Student: A phenylalanine in a target loop lies against several side chains of my nanobody. The target is the TonB C-terminal domain from Spirosoma fluviale: MIYIAFSNPPQQMRKAFLTVVILVSWQLSQAQPKLDTKDTVGFRNKDGIEEVLPSYTGGRQKFFITLGKTLKYPDIPVKFAPSGQVIVSFFIETDGSMSVADTDLTPLSFKRKVPQEIQEQFRRDIVKEIHRTFAAMPPWTPATYGGKPVRVKMKMPLNMLLE

The nanobody starts as: QVQLAESGGGLVQAGGSLRLSCAASGRTSGIKSRGWFRQAPGKERDFVAGINLQDDIEYYADSVKGRFTITRDNYKNTLYLQMDSLKPEDTAVYYCKGGVYDESTRKTYNVWGQGTLVTVSS

Computed backbone of the complex, before any changes:
């Protein structure tokens, strides 16, 4: 579990500072595909080796640390900040770069008194920030099948935790 | 004892779309992965797209990325391949594959469907 903490400013209209805490991401990191040649059934050919999983330089821990340092929480007053999570579906491309396939914002929850225009602005801002973050991060070593690079699609929850 | 049956192949113009289906029957609880392969005349069978059912990670060959999408219906035990922006070079017999773990023998094996022909005309 990796936390990036941000302190609140001393102002009365404090903007939410968020530690991007991917508590579920630790479990997702350990739930990396079990499709390897030893333990699982996969896309095997008669030589028994069909796929190699994507990997990140420095391992999964480095990936999540880098994500946390790169992702910037959108400006929002602390009293209006949502709870819950955003589910990001993303590709690891054949060159190892990441691109966002989909962002599912339905698990976000705002208190009912938060004005709708503030809610919609946050939704637009977090989607924009997620795209920027994934585009800016260092690449993976891509997955292969039969020695040829393949595109991988994965899902990751981002928990919206305040400090 | 797993059987796979493809359907949905046919003739389509370049730029068109098709959706292939792969229905699984029999002892389907042992299926751990599913995928699509294709074989053009005179060529080896090539990987197209697949999914690991244990973690829902999807895999796509570079030649079809952005054009083909895997979806599934778990109630029907059916895997789909949505093929958009089809090109003549997509012409092939398309096969679905299942990776199966048999609890009783503690062994893994692959099952293949019969194939369905997709022809993309220019």
């Amino acid at each position: 579990m990796i936390y990036i903490a941000f302190s609140n400013p001393p102002q009365q209209m404090r903007k939410a500072f968020l530690t991007v805490v991917i508590l579920v991401s630790w479990q997702l990191s350990q739930a990396q595909p079990k499709l390897d040649t030893k333990d699982t059934v996969g896309f095997r050919n008669k030589d028994g080796i069909e796929e190699v999983l994507p990997s990140y330089t420095g391992g999964r821990q480095k990936f999540f640390i880098t994500l946390g340092k790169t992702l910037k929480y959108p400006d929002i007053p602390v009293k209006f900040a949502p709870s819950g999570q955003v589910i990001v579906s993303f590709f690891i491309e054949t060159d190892g770069s990441m691109s966002v396939a989909d962002t599912d914002l339905t698990p976000l929850s705002f208190k009912r008194k938060v004005p709708q225009e503030i809610q919609e602005q946050f939704r637009r801002d977090i989607v924009k920030e997620i795209h920027r973050t994934f585009a800016a991060m260092p690449p993976w070593t891509p997955a292969t099948y039969g020695g040829k690079p393949v595109r991988v699609k994965m899902k990751m929850p981002l928990n919206m935790l305040l400090e | 004892q797993v059987q796979l049956a493809e359907s949905g192949g046919g003739l389509v113009q370049a730029g068109g779309s098709l959706r292939l289906s792969c229905a699984a029957s029999g002892r389907t609880s042992g299926i751990k992965s599913r995928g699509w392969f294709r074989q053009a005349p005179g060529k080896e069978r090539d990987f197209v797209a697949g999914i690991n059912l244990q973690d829902d990670i999807e895999y796509y060959a570079d030649s079809v990325k952005g054009r083909f999408t895997i979806t599934r219906d778990n109630y029907k035990n059916t895997l789909y391949l949505q093929m958009d922006s089809l090109k003549p070079e997509d012409t092939a017999v398309y096969y679905c594959k299942g990776g199966v773990y048999d609890e009783s023998t503690r062994k893994t094996y692959n099952v293949w469907g019969q194939g369905t022909l997709v022809t993309v005309s220019s």

Tutor: That is target F43, numbering each chain sequentially rather than by an antibody scheme. Every structure and change in binding here is computed, not measured.

Student: Nanobody N110, in CDR3, hydrogen-bonds to the backbone of target R44. Could N110Y weaken the interaction?

Tutor: Unlikely; predicted binding stays similar. Tyrosine bonds to the target's G42 backbone instead, perhaps an even trade. The start remains the running best.

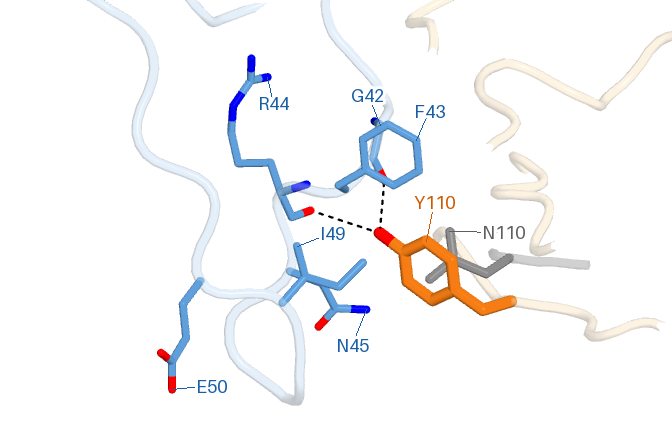
N110Y near target G42 and R44, with the old side chain gray, the new one orange and target residues blue. In every panel, a dashed line is a polar contact in that particular model; the description keeps to bonds found in a majority of the models.

Student: Evaluate R34E/E58P/K97Y. R34 grazes target F43, and E58 pairs backbones with target K153. K97 meets the target's F43, E50 and G42/R44 backbone.

Tutor: A far worse binder, by prediction, with no reliable pose. Proline lacks the backbone NH for strand pairing, and tyrosine cannot keep the E50 salt bridge. Either might matter, but neither is isolated.

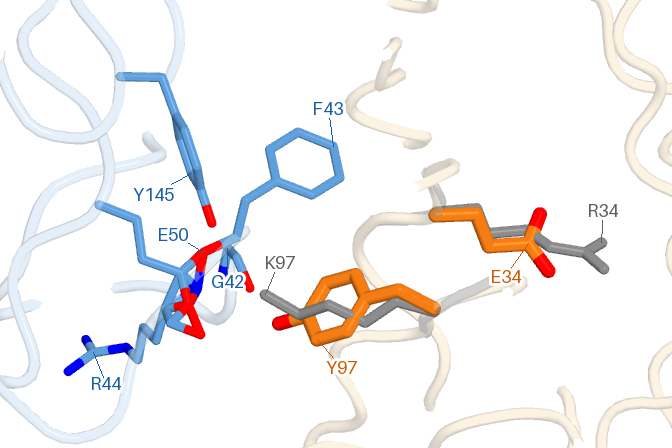
K97Y and R34E, laid onto the earlier pose, near target F43 and E50.

Student: D56, in CDR2, only brushes target K153. Is binding impaired by D56G?

Tutor: Yes, severely in the model, and the docking becomes uncertain. So faint a contact doesn't explain that; glycine may loosen CDR2.

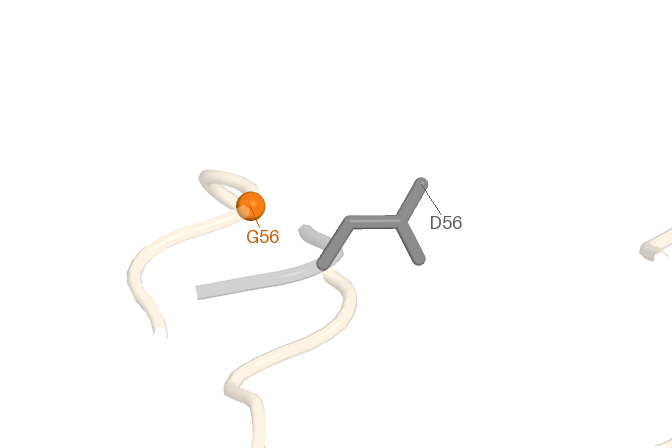
D56G, with no target residue close enough to draw.

Student: What does D56R/I57L/Y101F do? Besides that D56 contact, I57 rests on target V152 and M154, while Y101 has no steady partner.

Tutor: It weakens predicted binding and leaves no trustworthy pose. Losing D56 again is suspicious, though leucine could also fit the hydrophobic patch differently.

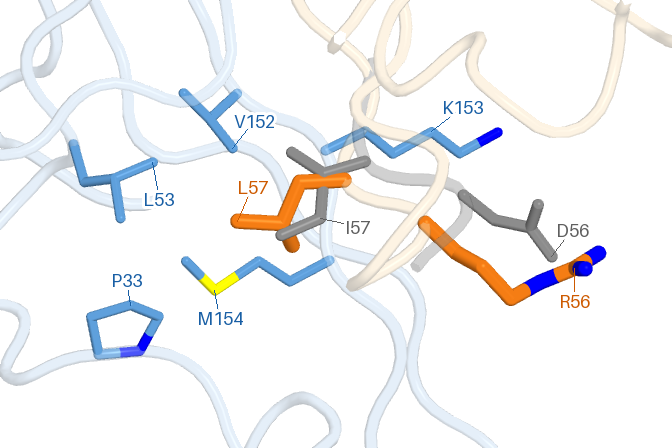
I57L and D56R near target V152, K153 and M154.

Student: Predict the consequence of N52V/D55V/E58W. Of these CDR2 residues, only E58 holds the target steadily, at K153.

Tutor: Probably much weaker engagement, without a dependable pose. Two valines and a bulky tryptophan might distort CDR2, but the blame can't be divided.

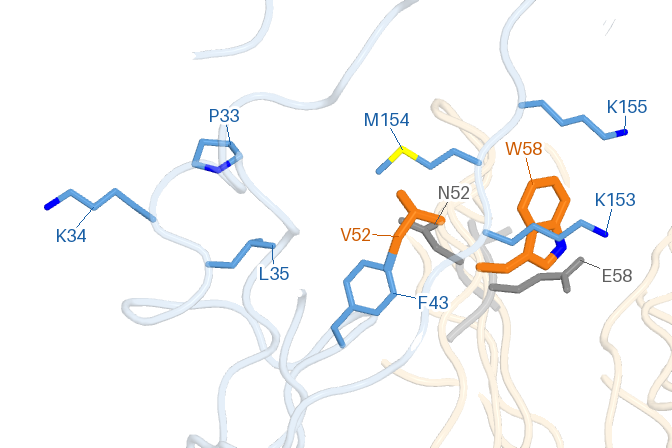
E58W and N52V near target F43 and K153.

Student: Could K32I/Y59H/V100F/N110P weaken the interaction? Y59 lies on target V152, N110 bonds to target R44, and the others lack steady contacts.

Tutor: Yes, it likely weakens it greatly, and no pose is convincing. Histidine offers less hydrophobic surface and proline constrains CDR3; both are possible causes.

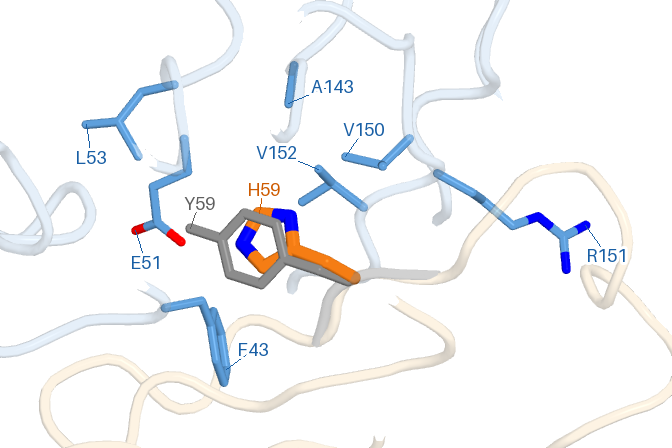
Y59H, laid onto the earlier pose, near target V150 and V152.

Student: Evaluate G99W, in CDR3, where glycine just reaches target G42.

Tutor: Equivalent, as computed. Tryptophan leans on target T40 and R44, so there seems to be room but little reward. We still keep the start.

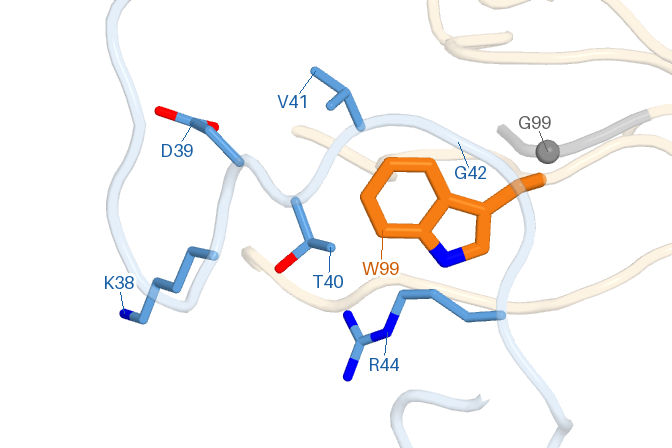
G99W near target T40, G42 and R44.

Student: Is binding impaired by N52R/Q54S/G99L? N52 and Q54 have no steady contacts, and G99 has that slight one.

Tutor: Not at all; predicted binding is enhanced, making this the running best. R52 hydrogen-bonds to target T40 and lies against T40 and L53. L99 covers target G42, Y59 gains target L53, and S54 stays free. Arginine's reach plausibly helps, though the swaps share the credit.

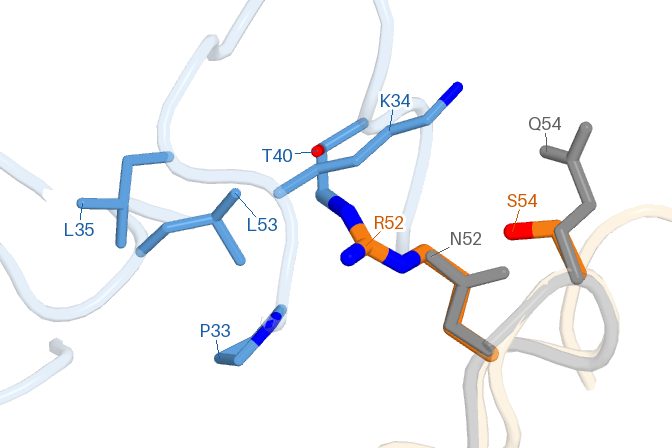
N52R and Q54S near target T40 and L53.

Student: What does T108N do to that design? T108, in CDR3, now skims target R44.

Tutor: Nothing notable; modelled binding holds steady. The pose shifts, asparagine skims target D36, K38 and D39, and R52 stops packing against T40. Such light contacts may be interchangeable. The swap isn't kept.

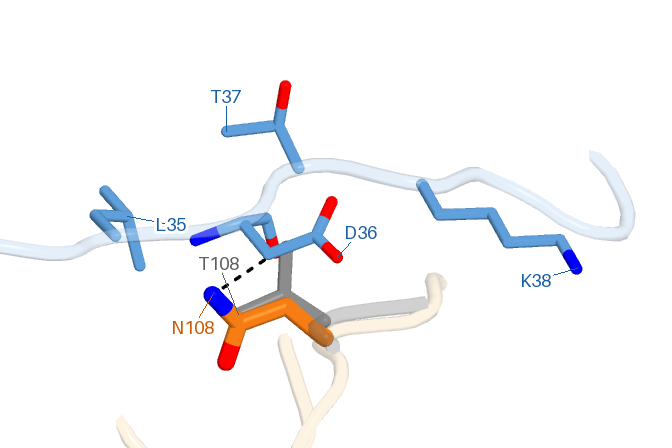
T108N near target D36 and K38, with the old binder laid onto the new pose.

Student: Predict the consequence of G30S, at a CDR1 position with no steady target contact.

Tutor: Probably no change in engagement, so the running best stands. Serine finds no partner either. R52's packing on target T40 and Y59's on target L53 drop out, apparently at little cost.

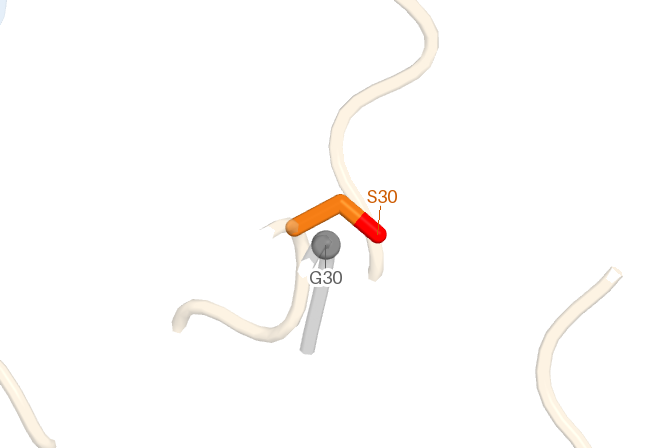
G30S, with no target residue within drawing range.

Student: Y59 now hydrogen-bonds to target E51 and nestles against E51, L53, A143 and V152. Could Y59K weaken the interaction?

Tutor: Yes, it likely weakens it sharply. Lysine forms a salt bridge with E51, but the ring's packing disappears, the pose moves, and R52 leaves target T40 and L53. A charge pair seems a poor substitute for covering this hydrophobic patch, which would also fit the design containing Y59H.

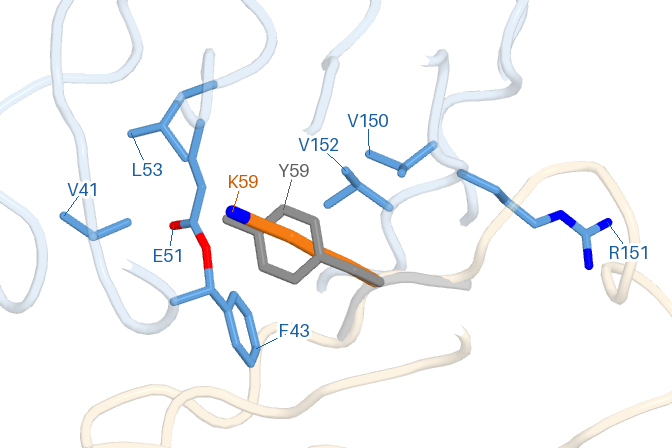
Y59K near target E51, L53 and V152.

Student: Evaluate R34N. In the running best, R34 makes no lasting target contact.

Tutor: Predicted to be equivalent, and not carried forward. Asparagine grazes target F43, and the same two contacts lapse as with G30S. Arginine appears dispensable here.

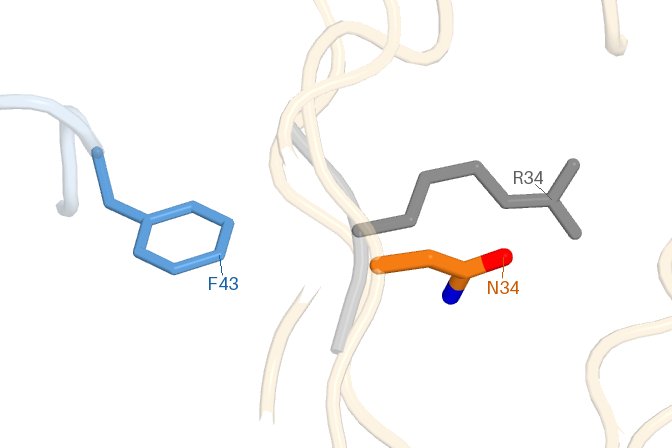
R34N beside target F43.

Student: Is binding impaired by K107E? This CDR3 lysine has no steady partner.

Tutor: Not at all; it's enhanced in the prediction and becomes the running best. Contacts don't explain why: glutamate has no steady partner either, and nanobody K65 now sits near the like-charged target R151. Reversing the charge may suit nearby target K46.

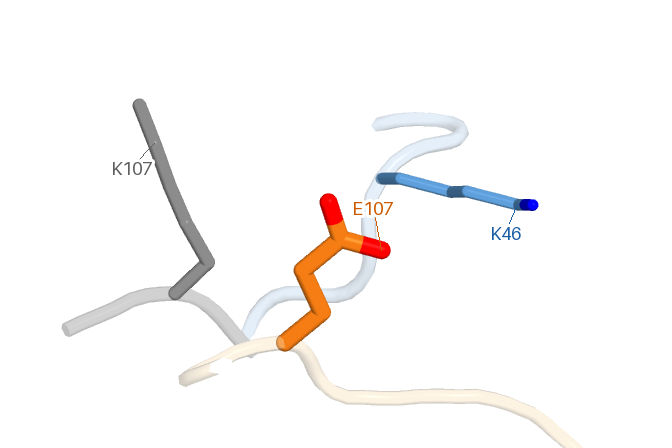
K107E near target K46.

Student: What does G30S/R34M/D55S/T108N do? Only T108 touches the target, lightly, along R44, N45 and K46.

Tutor: It strengthens predicted binding, so all four swaps join the running best. N108 bonds to the target's R44 backbone, rests on N45 and pairs backbones with K46. S55 brushes target Q32, R52 gains a salt bridge with target E51, and S30 and M34 stay free. G30S and T108N were each neutral earlier, so the gain may need the other swaps or the new background.

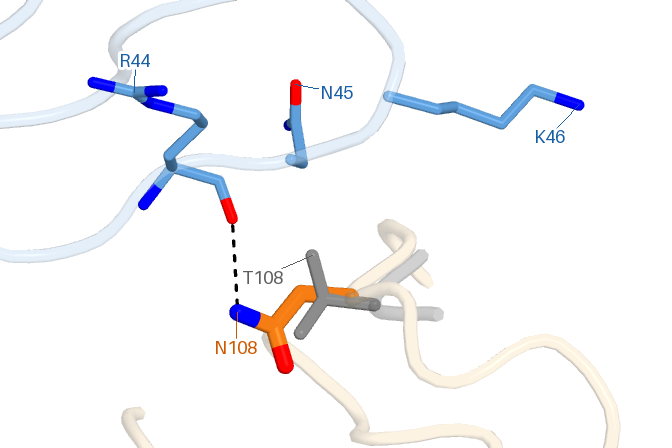
T108N along target R44, N45 and K46.

Student: Predict the consequence of S54I/Y109R. S54 just touches target A31, and Y109 target N45.

Tutor: Probably stronger engagement, giving a new running best. I54 grazes target K34 and D39, and R109 still grazes N45. Elsewhere, nanobody S33 and R52 gain hydrogen bonds to target E51, and F37 meets target I49. The Y59–E51 bond, K97–E50 salt bridge and N108–K46 backbone pairing are lost. The benefit may be an indirect resettling, attributable to neither swap alone.

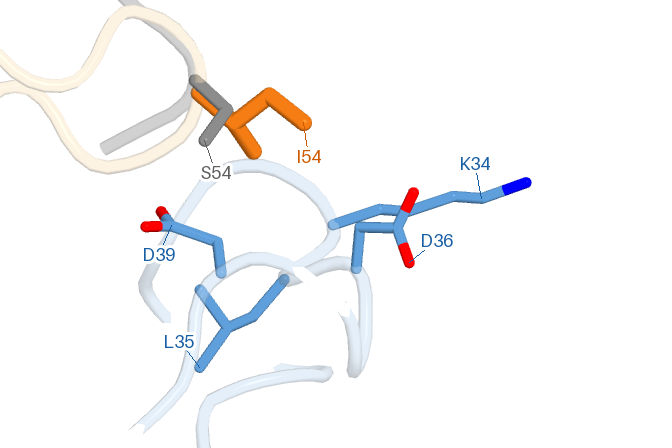
S54I near target K34 and D39.

Student: Which design is best overall?

Tutor: That one, with a confidently modelled interface and far better predicted binding than the start. It carries G30S/R34M/N52R/Q54I/D55S/G99L/K107E/T108N/Y109R: QVQLAESGGGLVQAGGSLRLSCAASGRTSSIKSMGWFRQAPGKERDFVAGIRLISDIEYYADSVKGRFTITRDNYKNTLYLQMDSLKPEDTAVYYCKGLVYDESTRENRNVWGQGTLVTVSS

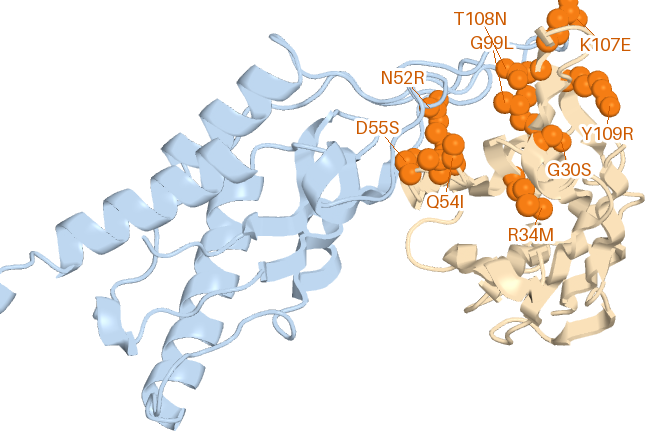
The final complex, target pale blue and nanobody pale orange, with side chains that differ from the start as orange spheres.

Student: So what does this target want from a binder?

Tutor: The predictions favor backbone pairing from nanobody E58 and Y60 to target K153 and R151, flanked by hydrophobic cover. Nanobody I57 covers target L53 and M154, while aromatic Y59, F47, F37 and W112 spread over target V152, V150, Y145 and I49. Target F43 is surrounded by nanobody K32, S33, R52 and L99.

They also favor complementary charges: nanobody R52 and K97 against target E51, E107 against target K46, D46 against target K148, and K65 against target E93. Small polar S55 and N110 supply hydrogen bonds to target D39 and to N45 and D47, respectively. Several of these contacts appear only in the final model and aren't tested singly.

The predictions argue against trading Y59's ring for lysine or replacing D56 with glycine. Proline or tryptophan at nanobody position 58 and proline at 110 also deserve caution, though they appear only alongside other swaps.